# Shaping a nanobody against acetylglutamate kinase

Let me start with a glutamate. It sat on a helix of our target, acetylglutamate kinase from Actinomycetota, and a loop of our starting nanobody gathered around it with hydrogen bonds. Nearby lay several aspartates and a patch of leucine and alanine. Nothing you will hear was measured in a laboratory: the structures and the effects on binding were all computed.

Here is the target, possibly one domain of the enzyme: MIVIKYGGNALPNVDSNDPVLEAIADAFLDGEQIVLVHGGGPQIDKALEEKNLVSEKIAGYRVTDSQVFEVVQSVLSGTVLRSIVNYLIGSEVNAVGLSAADGGLIRAEKFKPVVDGKQVDIGFVGQVAEVNPMILESLITEGYLPVISPVATDADGVGFNINADLVAGAIGGALRADCVIFLTDVDGIYRNWPDETSHIDEITIDELKQIAPSFSEGMIPKVAAAINAIDSGAFAVRITNGTDLAAVLDALDDQGGTLVSA

And here is the starting nanobody: QVQLVESGGGLVQAGGSLRLSCAASGLTIKSYPLGWFRQAPGKEREFVAAISRGGNTLYADSVKGRFTISRDNSKNTQYLQMNSLKPEDTAVYYCAAARRFSRRGLRNADYWGQGTQVTVSS

Folding the sequences together gives this model.
């Protein structure tokens, strides 16, 4: 079984033919067990702009007050999730759309990053406190493809937006996924960006951790996501270019990109 | 009984163009991913191009930008337009219809044509 983090691309509509979702649909129909976790940054930015809502960023995090969170949740669990599920249903896939809160899948806790030695309150932004994968296990066993929005709830019922890569890694860990595939804007992890010959084809988690401090700023989040997924229990991570259909098809055939093994 | 029949092959000078056709009978191509493979003497069969049911295309790096795959569901036919041909493109070209638009599904396609020879002279 695999977990796929899908996002950053223009969303499909019923009149468009998304090549990546078509490939995922065919992999599922060929018997692959799949959980799909999606993002929605560009769609959130557009919706906030249309509502004339201003959101600050502190150290790369979107400060998310209650008005911003209402838009974030509606875009992720409404607009984005529905678009993906509708596309997959139209492709004869038994897709089921959930938030990360549904069925107690992920319990969130408030995330307070440390900036300049001080904890900063960035609002309704969370992190993963606990994963209870039983709802996903049940859906997978019955032949469904779960599609998960990265919005979860804390013990008090307060909703939080969680980084989609962290949600995908946590789910992949709890399910003991054979691979968590991160569809990104690059062909994988590079030892010395921008040197194309420094592309890493395969690396163990221990080797990756040893060289992690040497990566460029653009590689750091990808390296961190891979480490988090494997430390959470996934057997492998693959990072590849989600804007390149050939790369996506290779990843679904257990090839290409960068493979990080436990 | 399913048949895929290739046509349009032949001899062409380097830099020239050919258009291959693959007509299907006994199946409706609308429901199938379609592809082209080629095999030069003494070499393994290699992937050339594919087109999904929805029209998304995939090309081998060696032909990208020069070859264009297309389908006409109303004529139950697929095409491979080959431009800027090179001697290295000399091979028998096979069309295929697969169940799934995947690397494995295309390589192990359910239906294959008999092949058409393309020869590119220098």
């Amino acid at each position: 079984m695999i977990v796929i983090k899908y996002g950053g691309n223009a969303l499909p509509n019923v009149d468009s033919n998304d090549p990546v979702l078509e490939a995922i649909a065919d992999a599922f129909l060929d018997g692959e067990q799949i959980v799909l976790v999606h993002g929605g940054g560009p769609q959130i930015d557009k919706a906030l702009e249309e509502k004339n809502l201003v959101s600050e960023k502190i150290a790369g995090y979107r400060v998310t007050d209650s008005q911003v969170f209402e838009v974030v949740q509606s875009v992720l669990s409404g607009t984005v999730l529905r678009s993906i599920v509708n596309y997959l249903i139209g492709s004869e896939v038994n897709a089921v759309g959930l938030s990360a809160a549904d069925g107690g899948l992920i319990r969130a806790e408030k995330f307070k990053p440390v900036v300049d030695g001080k904890q900063v309150d960035i609002g309704f932004v969370g992190q993963v406190a606990e994963v209870n994968p039983m709802i996903l296990e049940s859906l997978i066993t019955e032949g469904y493809l779960p599609v998960i929005s990265p919005v979860a709830t804390d013990a008090d019922g307060v909703g939080f937006n969680i980084n989609a890569d962290l949600v995908a890694g946590a789910i992949g860990g709890a399910l003991r996924a054979d691979c968590v595939i991160f569809l990104t804007d690059v062909d994988g992890i590079y030892r010395n960006w921008p040197d194309e010959t420094s592309h890493i084809d395969e690396i163990t988690i221990d080797e990756l951790k040893q060289i992690a401090p040497s990566f460029s700023e653009g590689m750091i989040p990808k390296v961190a996501a891979a480490i988090n997924a494997i430390d959470s229990g996934a057997f492998a991570v693959r990072i590849t270019n989600g804007t390149d259909l050939a790369a996506v098809l290779d990843a679904l055939d257990d090839q290409g990109g960068t493979l990080v093994s436990a | 009984q399913v048949q895929l029949v290739e046509s349009g092959g032949g001899l062409v000078q380097a830099g020239g163009s050919l258009r291959l056709s693959c007509a299907a009978s006994g199946l409706t191509i609308k429901s199938y991913p379609l592809g082209w493979f080629r095999q030069a003497p003494g070499k393994e069969r290699e992937f050339v191009a594919a087109i999904s049911r929805g029209g998304n295309t995939l090309y081998a790096d060696s032909v990208k930008g020069r070859f264009t795959i297309s389908r006409d569901n109303s004529k139950n036919t697929q095409y491979l337009q080959m431009n800027s041909l090179k001697p290295e493109d000399t091979a028998v070209y096979y069309c295929a219809a697969a169940r799934r638009f995947s690397r494995r599904g295309l390589r192990n396609a359910d239906y294959w044509g008999q092949g058409t020879q393309v020869t590119v002279s220098s």

I number each chain sequentially, without an antibody numbering scheme. That glutamate was the target's Glu22, and the binder met it with Ser52, Asn56 and the backbone of Gly54, all in CDR2. From the same loop, Arg53 paired with the target's Asp26, and Leu58 lay on the nonpolar patch. CDR3 covered the rest through Arg100, Phe101 and Arg103. Each trial edited the best design so far.

## Trial 1: Leu58→Phe

We begin with Leu58→Phe in the binder's CDR2. The predicted outcome for binding was a steep decline. Leucine had rested against the target's Ala246 and Leu249, whereas the variant could not be placed with confidence. Phenylalanine is also hydrophobic, so I suspect its larger, rigid ring lacked room.

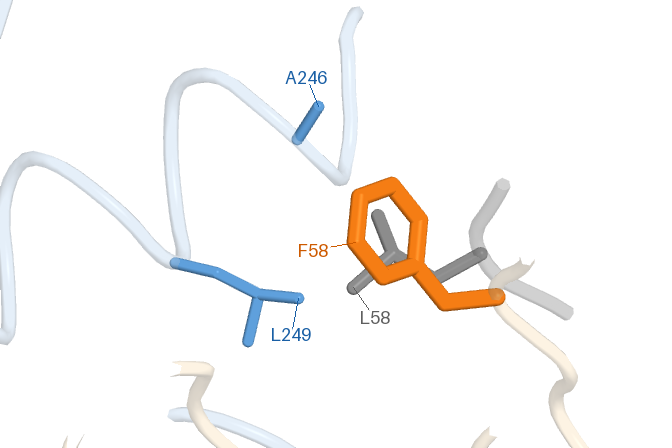
Leu58→Phe beside the target's Ala246 and Leu249, with the old side chain gray, the new one orange and target residues blue. Throughout, dashed lines are the polar contacts of just the one model drawn; the text follows the consensus of the predictions, so the two can differ.

## Trial 2: Gly55→Asn

With Gly55→Asn, also in CDR2, predicted affinity rose relative to the starting design. Glycine had only grazed the target's Asn17, and asparagine made no lasting contact, so the contacts did not explain the gain. The edit was carried forward.

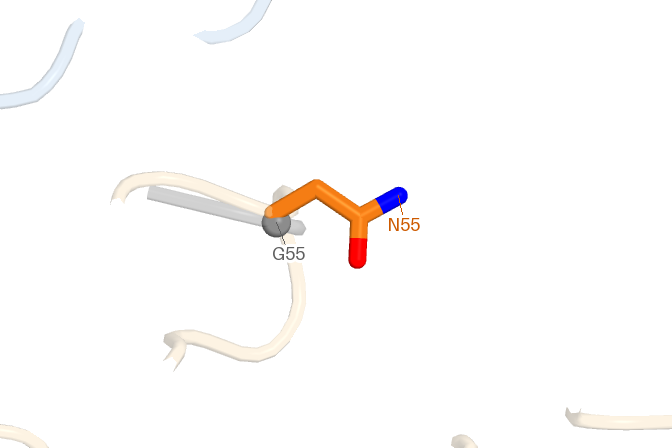
Gly55→Asn, with no target residue near enough to draw.

## Trial 3: Arg104→His

The expectation for Arg104→His, in CDR3, was much weaker binding. Arginine had merely brushed the target's Asp253, yet the variant had no reliable pose. Histidine is shorter and mostly neutral, so the loss of positive charge near an acidic surface may have mattered.

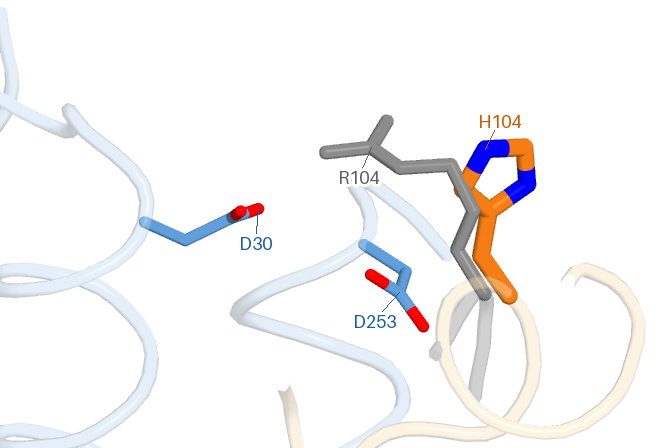
Arg104→His near the target's Asp30 and Asp253.

## Trial 4: Arg100→Glu

Another CDR3 edit was Arg100→Glu, and the computed outcome was a large drop in binding. Arginine had lain against the target's Asp26, Leu29 and Asp30, hydrogen bonding to the Leu29 backbone. With glutamate, no trustworthy arrangement emerged, plausibly because the aspartates repelled the new negative charge.

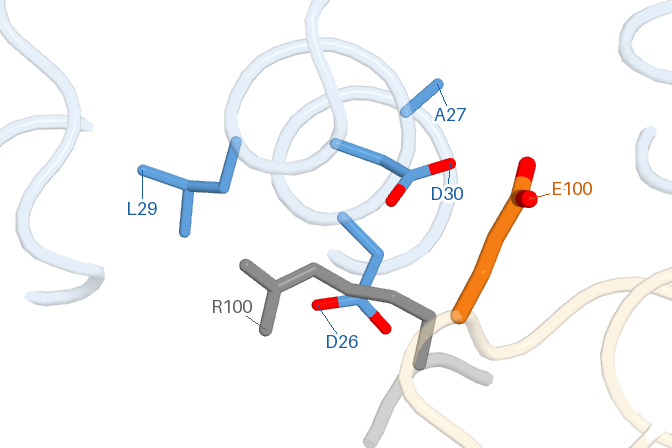
Arg100→Glu with the target's Asp26, Ala27, Leu29 and Asp30.

## Trial 5: Leu58→Val

Back in CDR2, the variant Leu58→Val had higher predicted affinity than the best design so far. Valine kept leucine's contacts with the target's Ala246 and Leu249, and the binder's Arg103 now also packed against the target's Asp250. Remembering phenylalanine, I would infer a tight spot where a smaller side chain let the partners settle together. Val58 joined Asn55 in the design.

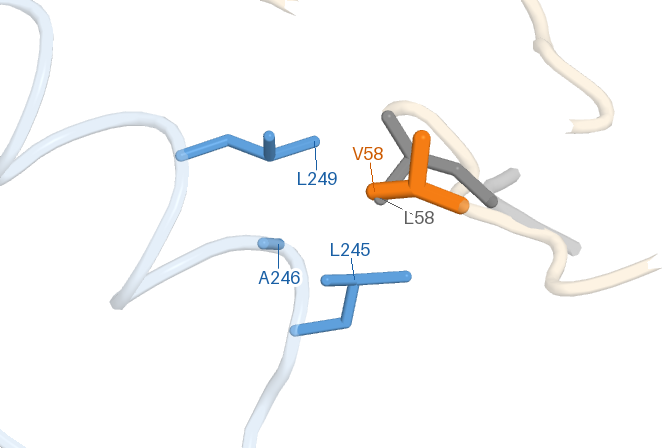
Leu58→Val against the target's Leu245, Ala246 and Leu249.

## Trial 6: Arg103→Thr

The prediction for Arg103→Thr, in CDR3, was that it greatly weakened binding. Look at what arginine had been doing on the target: a hydrogen bond to the Ala246 backbone, a salt bridge with Asp250, and packing along Leu249, Asp250 and Asp253. Threonine, short and neutral, reached only Asp253. The binder's Arg104 gained a salt bridge to that aspartate while Arg107 lost its own, an exchange that apparently could not compensate.

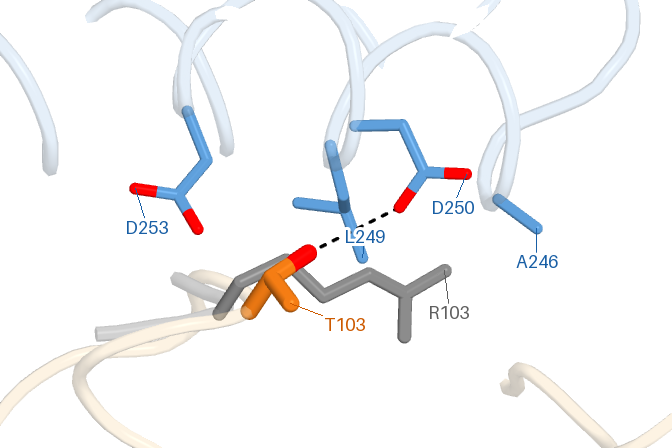
Arg103→Thr facing the target's Ala246, Leu249, Asp250 and Asp253.

## Trial 7: Arg103→Lys

At the same position came Arg103→Lys. The modelled outcome was a sharp decline in binding. Lysine preserved the salt bridge with the target's Asp250 but lost the backbone hydrogen bond and the packing. Elsewhere, the binder's Arg100 gave up the target's Leu29 and paired with Asp30, and Arg107 let go of Asp253. Charge alone seemed insufficient: arginine's flat guanidinium group can pack and donate hydrogen bonds in ways that lysine's amine cannot.

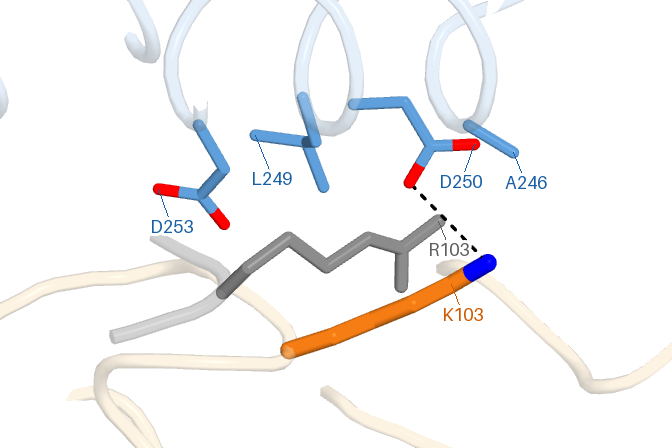
Arg103→Lys with the target's Ala246, Leu249, Asp250 and Asp253.

## Trial 8: Arg107→Phe

With Arg107→Phe, further along CDR3, predicted affinity fell far below that of the best design so far. The salt bridge to the target's Asp253 disappeared, and the ring found no stable contact in its place. The binder's Arg103 also stopped packing against the target's Asp250, which suggests that Arg107 helped seat the loop.

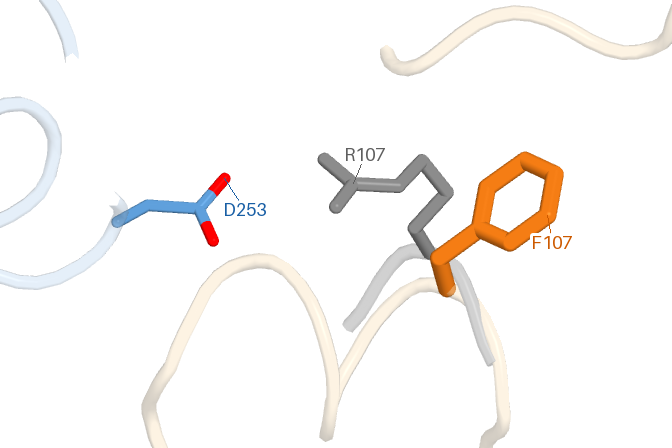
Arg107→Phe near the target's Asp253.

## Trial 9: Arg103→Asn

The binder edit Arg103→Asn was expected to weaken binding severely. Asparagine still touched the target's Leu249 and Asp253, but offered Asp250 a hydrogen bond in place of a salt bridge and lost the bond to the Ala246 backbone. Threonine and lysine had lost that backbone bond too. My reading is that this position needed arginine's reach, charge and shape together.

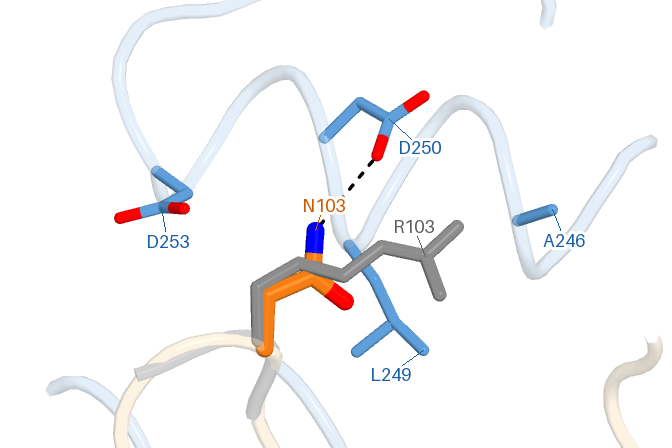
Arg103→Asn beside the target's Ala246, Leu249, Asp250 and Asp253.

## Trial 10: Ser52→Gly

Now we return to CDR2 with Ser52→Gly. The predicted result was a major loss of binding. Serine had hydrogen bonded to the target's Glu22, and the glycine variant gave no dependable pose. Removing the hydroxyl probably deprived that carboxylate of a partner, and glycine may also have loosened the loop.

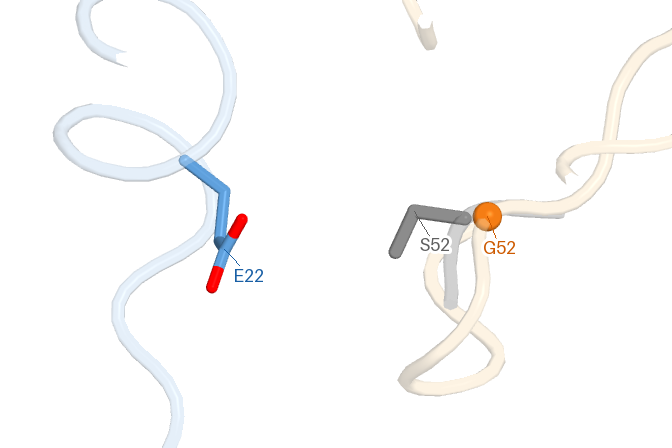
Ser52→Gly next to the target's Glu22.

## Trial 11: Arg104→His

Here Arg104→His was made on the binder that now carried Val58, and computed affinity dropped far beneath that of the best design so far. In this background, arginine formed a salt bridge with the target's Asp30, while histidine only skimmed Asp30 and Asp253. That fitted the earlier inference that a long, positive side chain suited this spot.

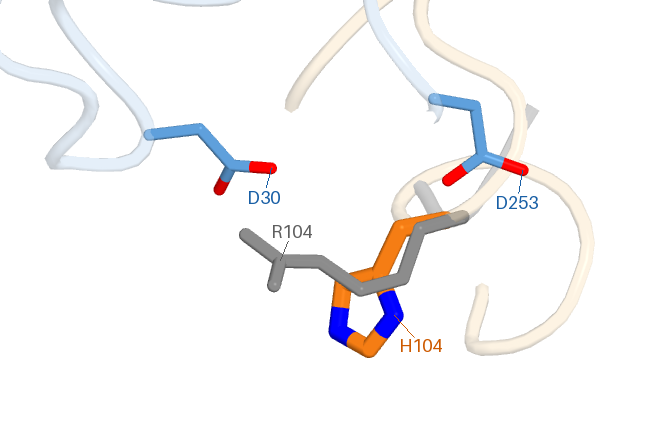
Arg104→His shown with the target's Asp30 and Asp253.

## Trial 12: Ser52→Glu

For Ser52→Glu in CDR2, the forecast was far weaker binding. The edit replaced a hydrogen bond donor to the target's Glu22 with a larger group sharing that residue's charge. The complex could not be modelled with confidence, so repulsion and crowding remained only likely explanations.

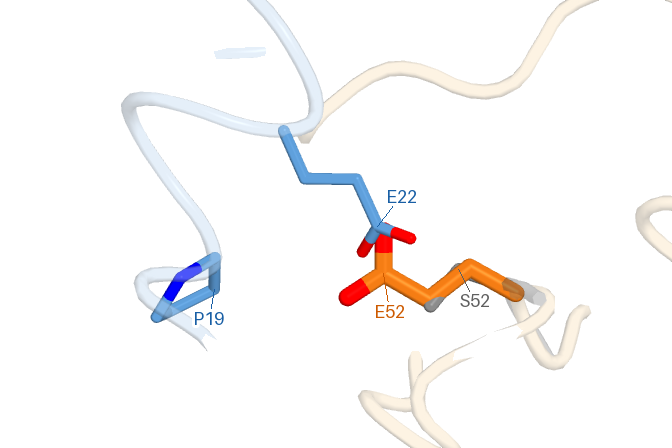
Ser52→Glu laid onto the earlier design's pose, near the target's Pro19 and Glu22.

## Trial 13: Arg53→Glu

One residue along, the edit was Arg53→Glu. The outcome for predicted binding was a heavy decline. Arginine's salt bridge with the target's Asp26 vanished, and glutamate held no steady contact. Notice how far the effect spread: the binder's Ser52, Gly54 and Asn56 all lost their hydrogen bonds to Glu22. The salt bridge may have anchored the whole loop, or the reversed charge may have pushed it away.

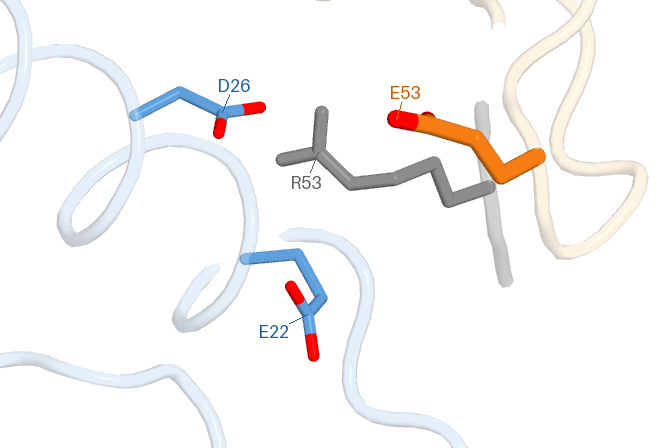
Arg53→Glu with the target's Glu22 and Asp26.

## Trial 14: Arg99→His

The CDR3 variant Arg99→His roughly matched the best design so far in predicted affinity. Neither side chain engaged the target consistently, although the binder's Asn56 picked up a hydrogen bond to the target's Asn17. Evidently, not every arginine in this loop was needed. The edit was not kept.

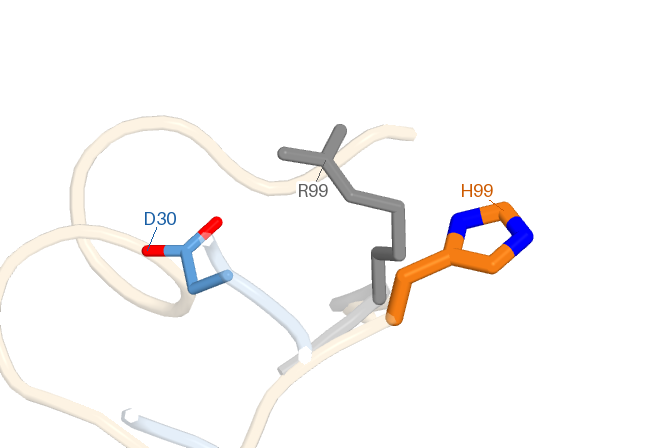
Arg99→His in the vicinity of the target's Asp30.

## Trial 15: Gly54→Asp and Arg100→Phe

Together, Gly54→Asp in CDR2 and Arg100→Phe in CDR3 were predicted to strengthen binding. The binder's Asp54 kept the backbone hydrogen bond to the target's Glu22 and packed against that residue, but lost the bond to Asn17 and brought like charges close. Phe100 covered the target's Asp26, Leu29 and Asp30 as arginine had, without the hydrogen bond to the Leu29 backbone. Meanwhile, the binder's Asn56 gained a hydrogen bond to Asn17, and Arg104 gained one to the Asp30 backbone.

A ring could plausibly suit Leu29, but neither edit was tested alone, so I cannot credit either. Both were carried forward.

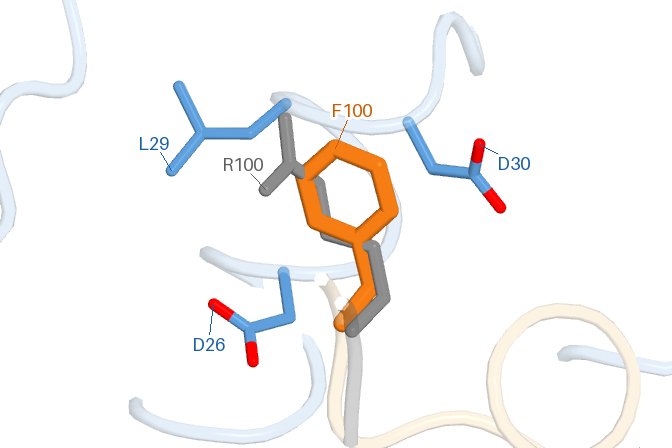
Arg100→Phe against the target's Asp26, Leu29 and Asp30.

## Trial 16: Val58→Tyr

In CDR2, the edit Val58→Tyr was made, and the modelled consequence was a deep fall in binding. Valine had nestled against the target's Ala246 and Leu249, while tyrosine left the binder's placement uncertain. As with phenylalanine, an aromatic ring was probably too bulky.

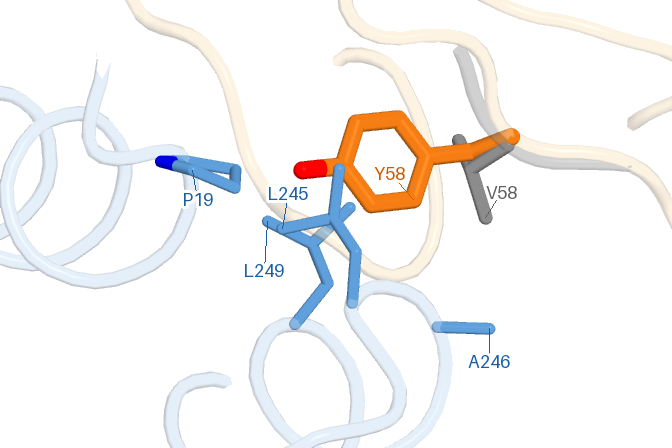
Val58→Tyr laid onto the earlier design's pose, beside the target's Pro19, Leu245, Ala246 and Leu249.

## Trial 17: Ser52→Arg

With Ser52→Arg on the binder, expected affinity was far lower than for the best design so far. You might imagine arginine turning serine's hydrogen bond with the target's Glu22 into a salt bridge, but no convincing pose appeared. Considering glycine and glutamate as well, I infer that this position called for a small hydrogen bond donor.

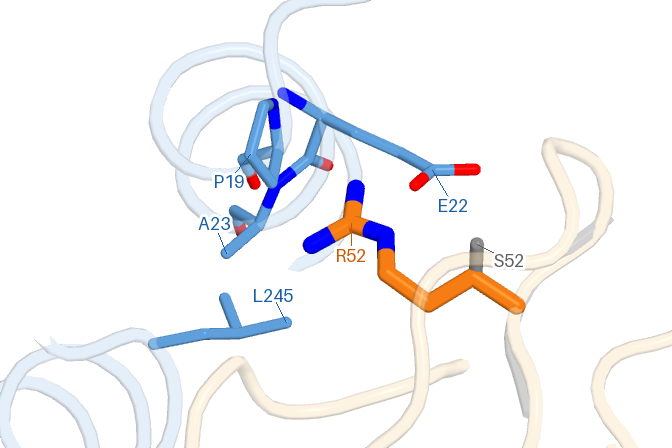
Ser52→Arg laid onto the earlier design's pose, among the target's Pro19, Glu22, Ala23 and Leu245.

## The resulting design

The best design overall came from trial 15 and carried Gly54→Asp, Gly55→Asn, Leu58→Val and Arg100→Phe. It was predicted to bind far better than the start, with a confidently modelled interface.

Here is its sequence: QVQLVESGGGLVQAGGSLRLSCAASGLTIKSYPLGWFRQAPGKEREFVAAISRDNNTVYADSVKGRFTISRDNSKNTQYLQMNSLKPEDTAVYYCAAARFFSRRGLRNADYWGQGTQVTVSS

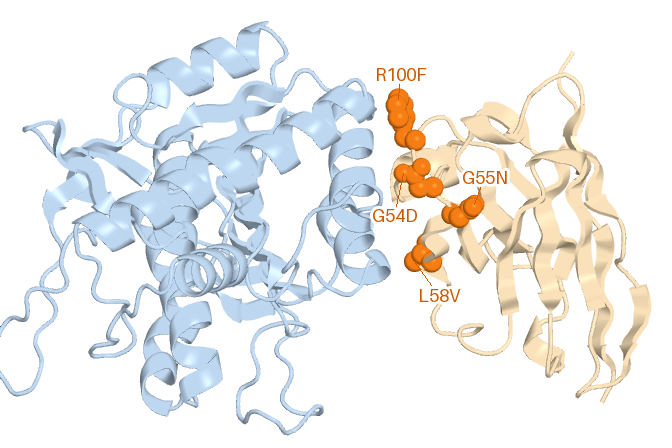
The whole final complex, with the target pale blue, the binder pale orange and side chains that differ from the start as orange spheres.

## What this target wants from a binder

So what did the predictions favor? Against this acidic surface, they favored precisely placed arginines: the binder's Arg53 at the target's Asp26, Arg103 at Asp250 and the Ala246 backbone, Arg104 at Asp30, and Arg107 at Asp253. Even lysine could not stand in at position 103. Around the target's Glu22, they favored the small hydroxyl of Ser52, accompanied by hydrogen bonds from Asn56 and the backbone of residue 54.

On the target's Ala246 and Leu249, they preferred a compact hydrophobic residue at binder position 58, with valine ahead of leucine. The binder's Phe101 packed on the target's Leu245 and Leu249, but, like Asn56, it was never varied. Asn55 helped for reasons the contacts did not reveal, and Asp54 and Phe100 were supported only as a pair.

Finally, the predictions argued against aromatic rings at binder position 58, against removing or enlarging the side chain at 52, and against giving up the salt-bridging arginines. They also disfavored glutamate at 52, 53 and 100, although Asp54 suggested that a negative charge could be accommodated in the right place.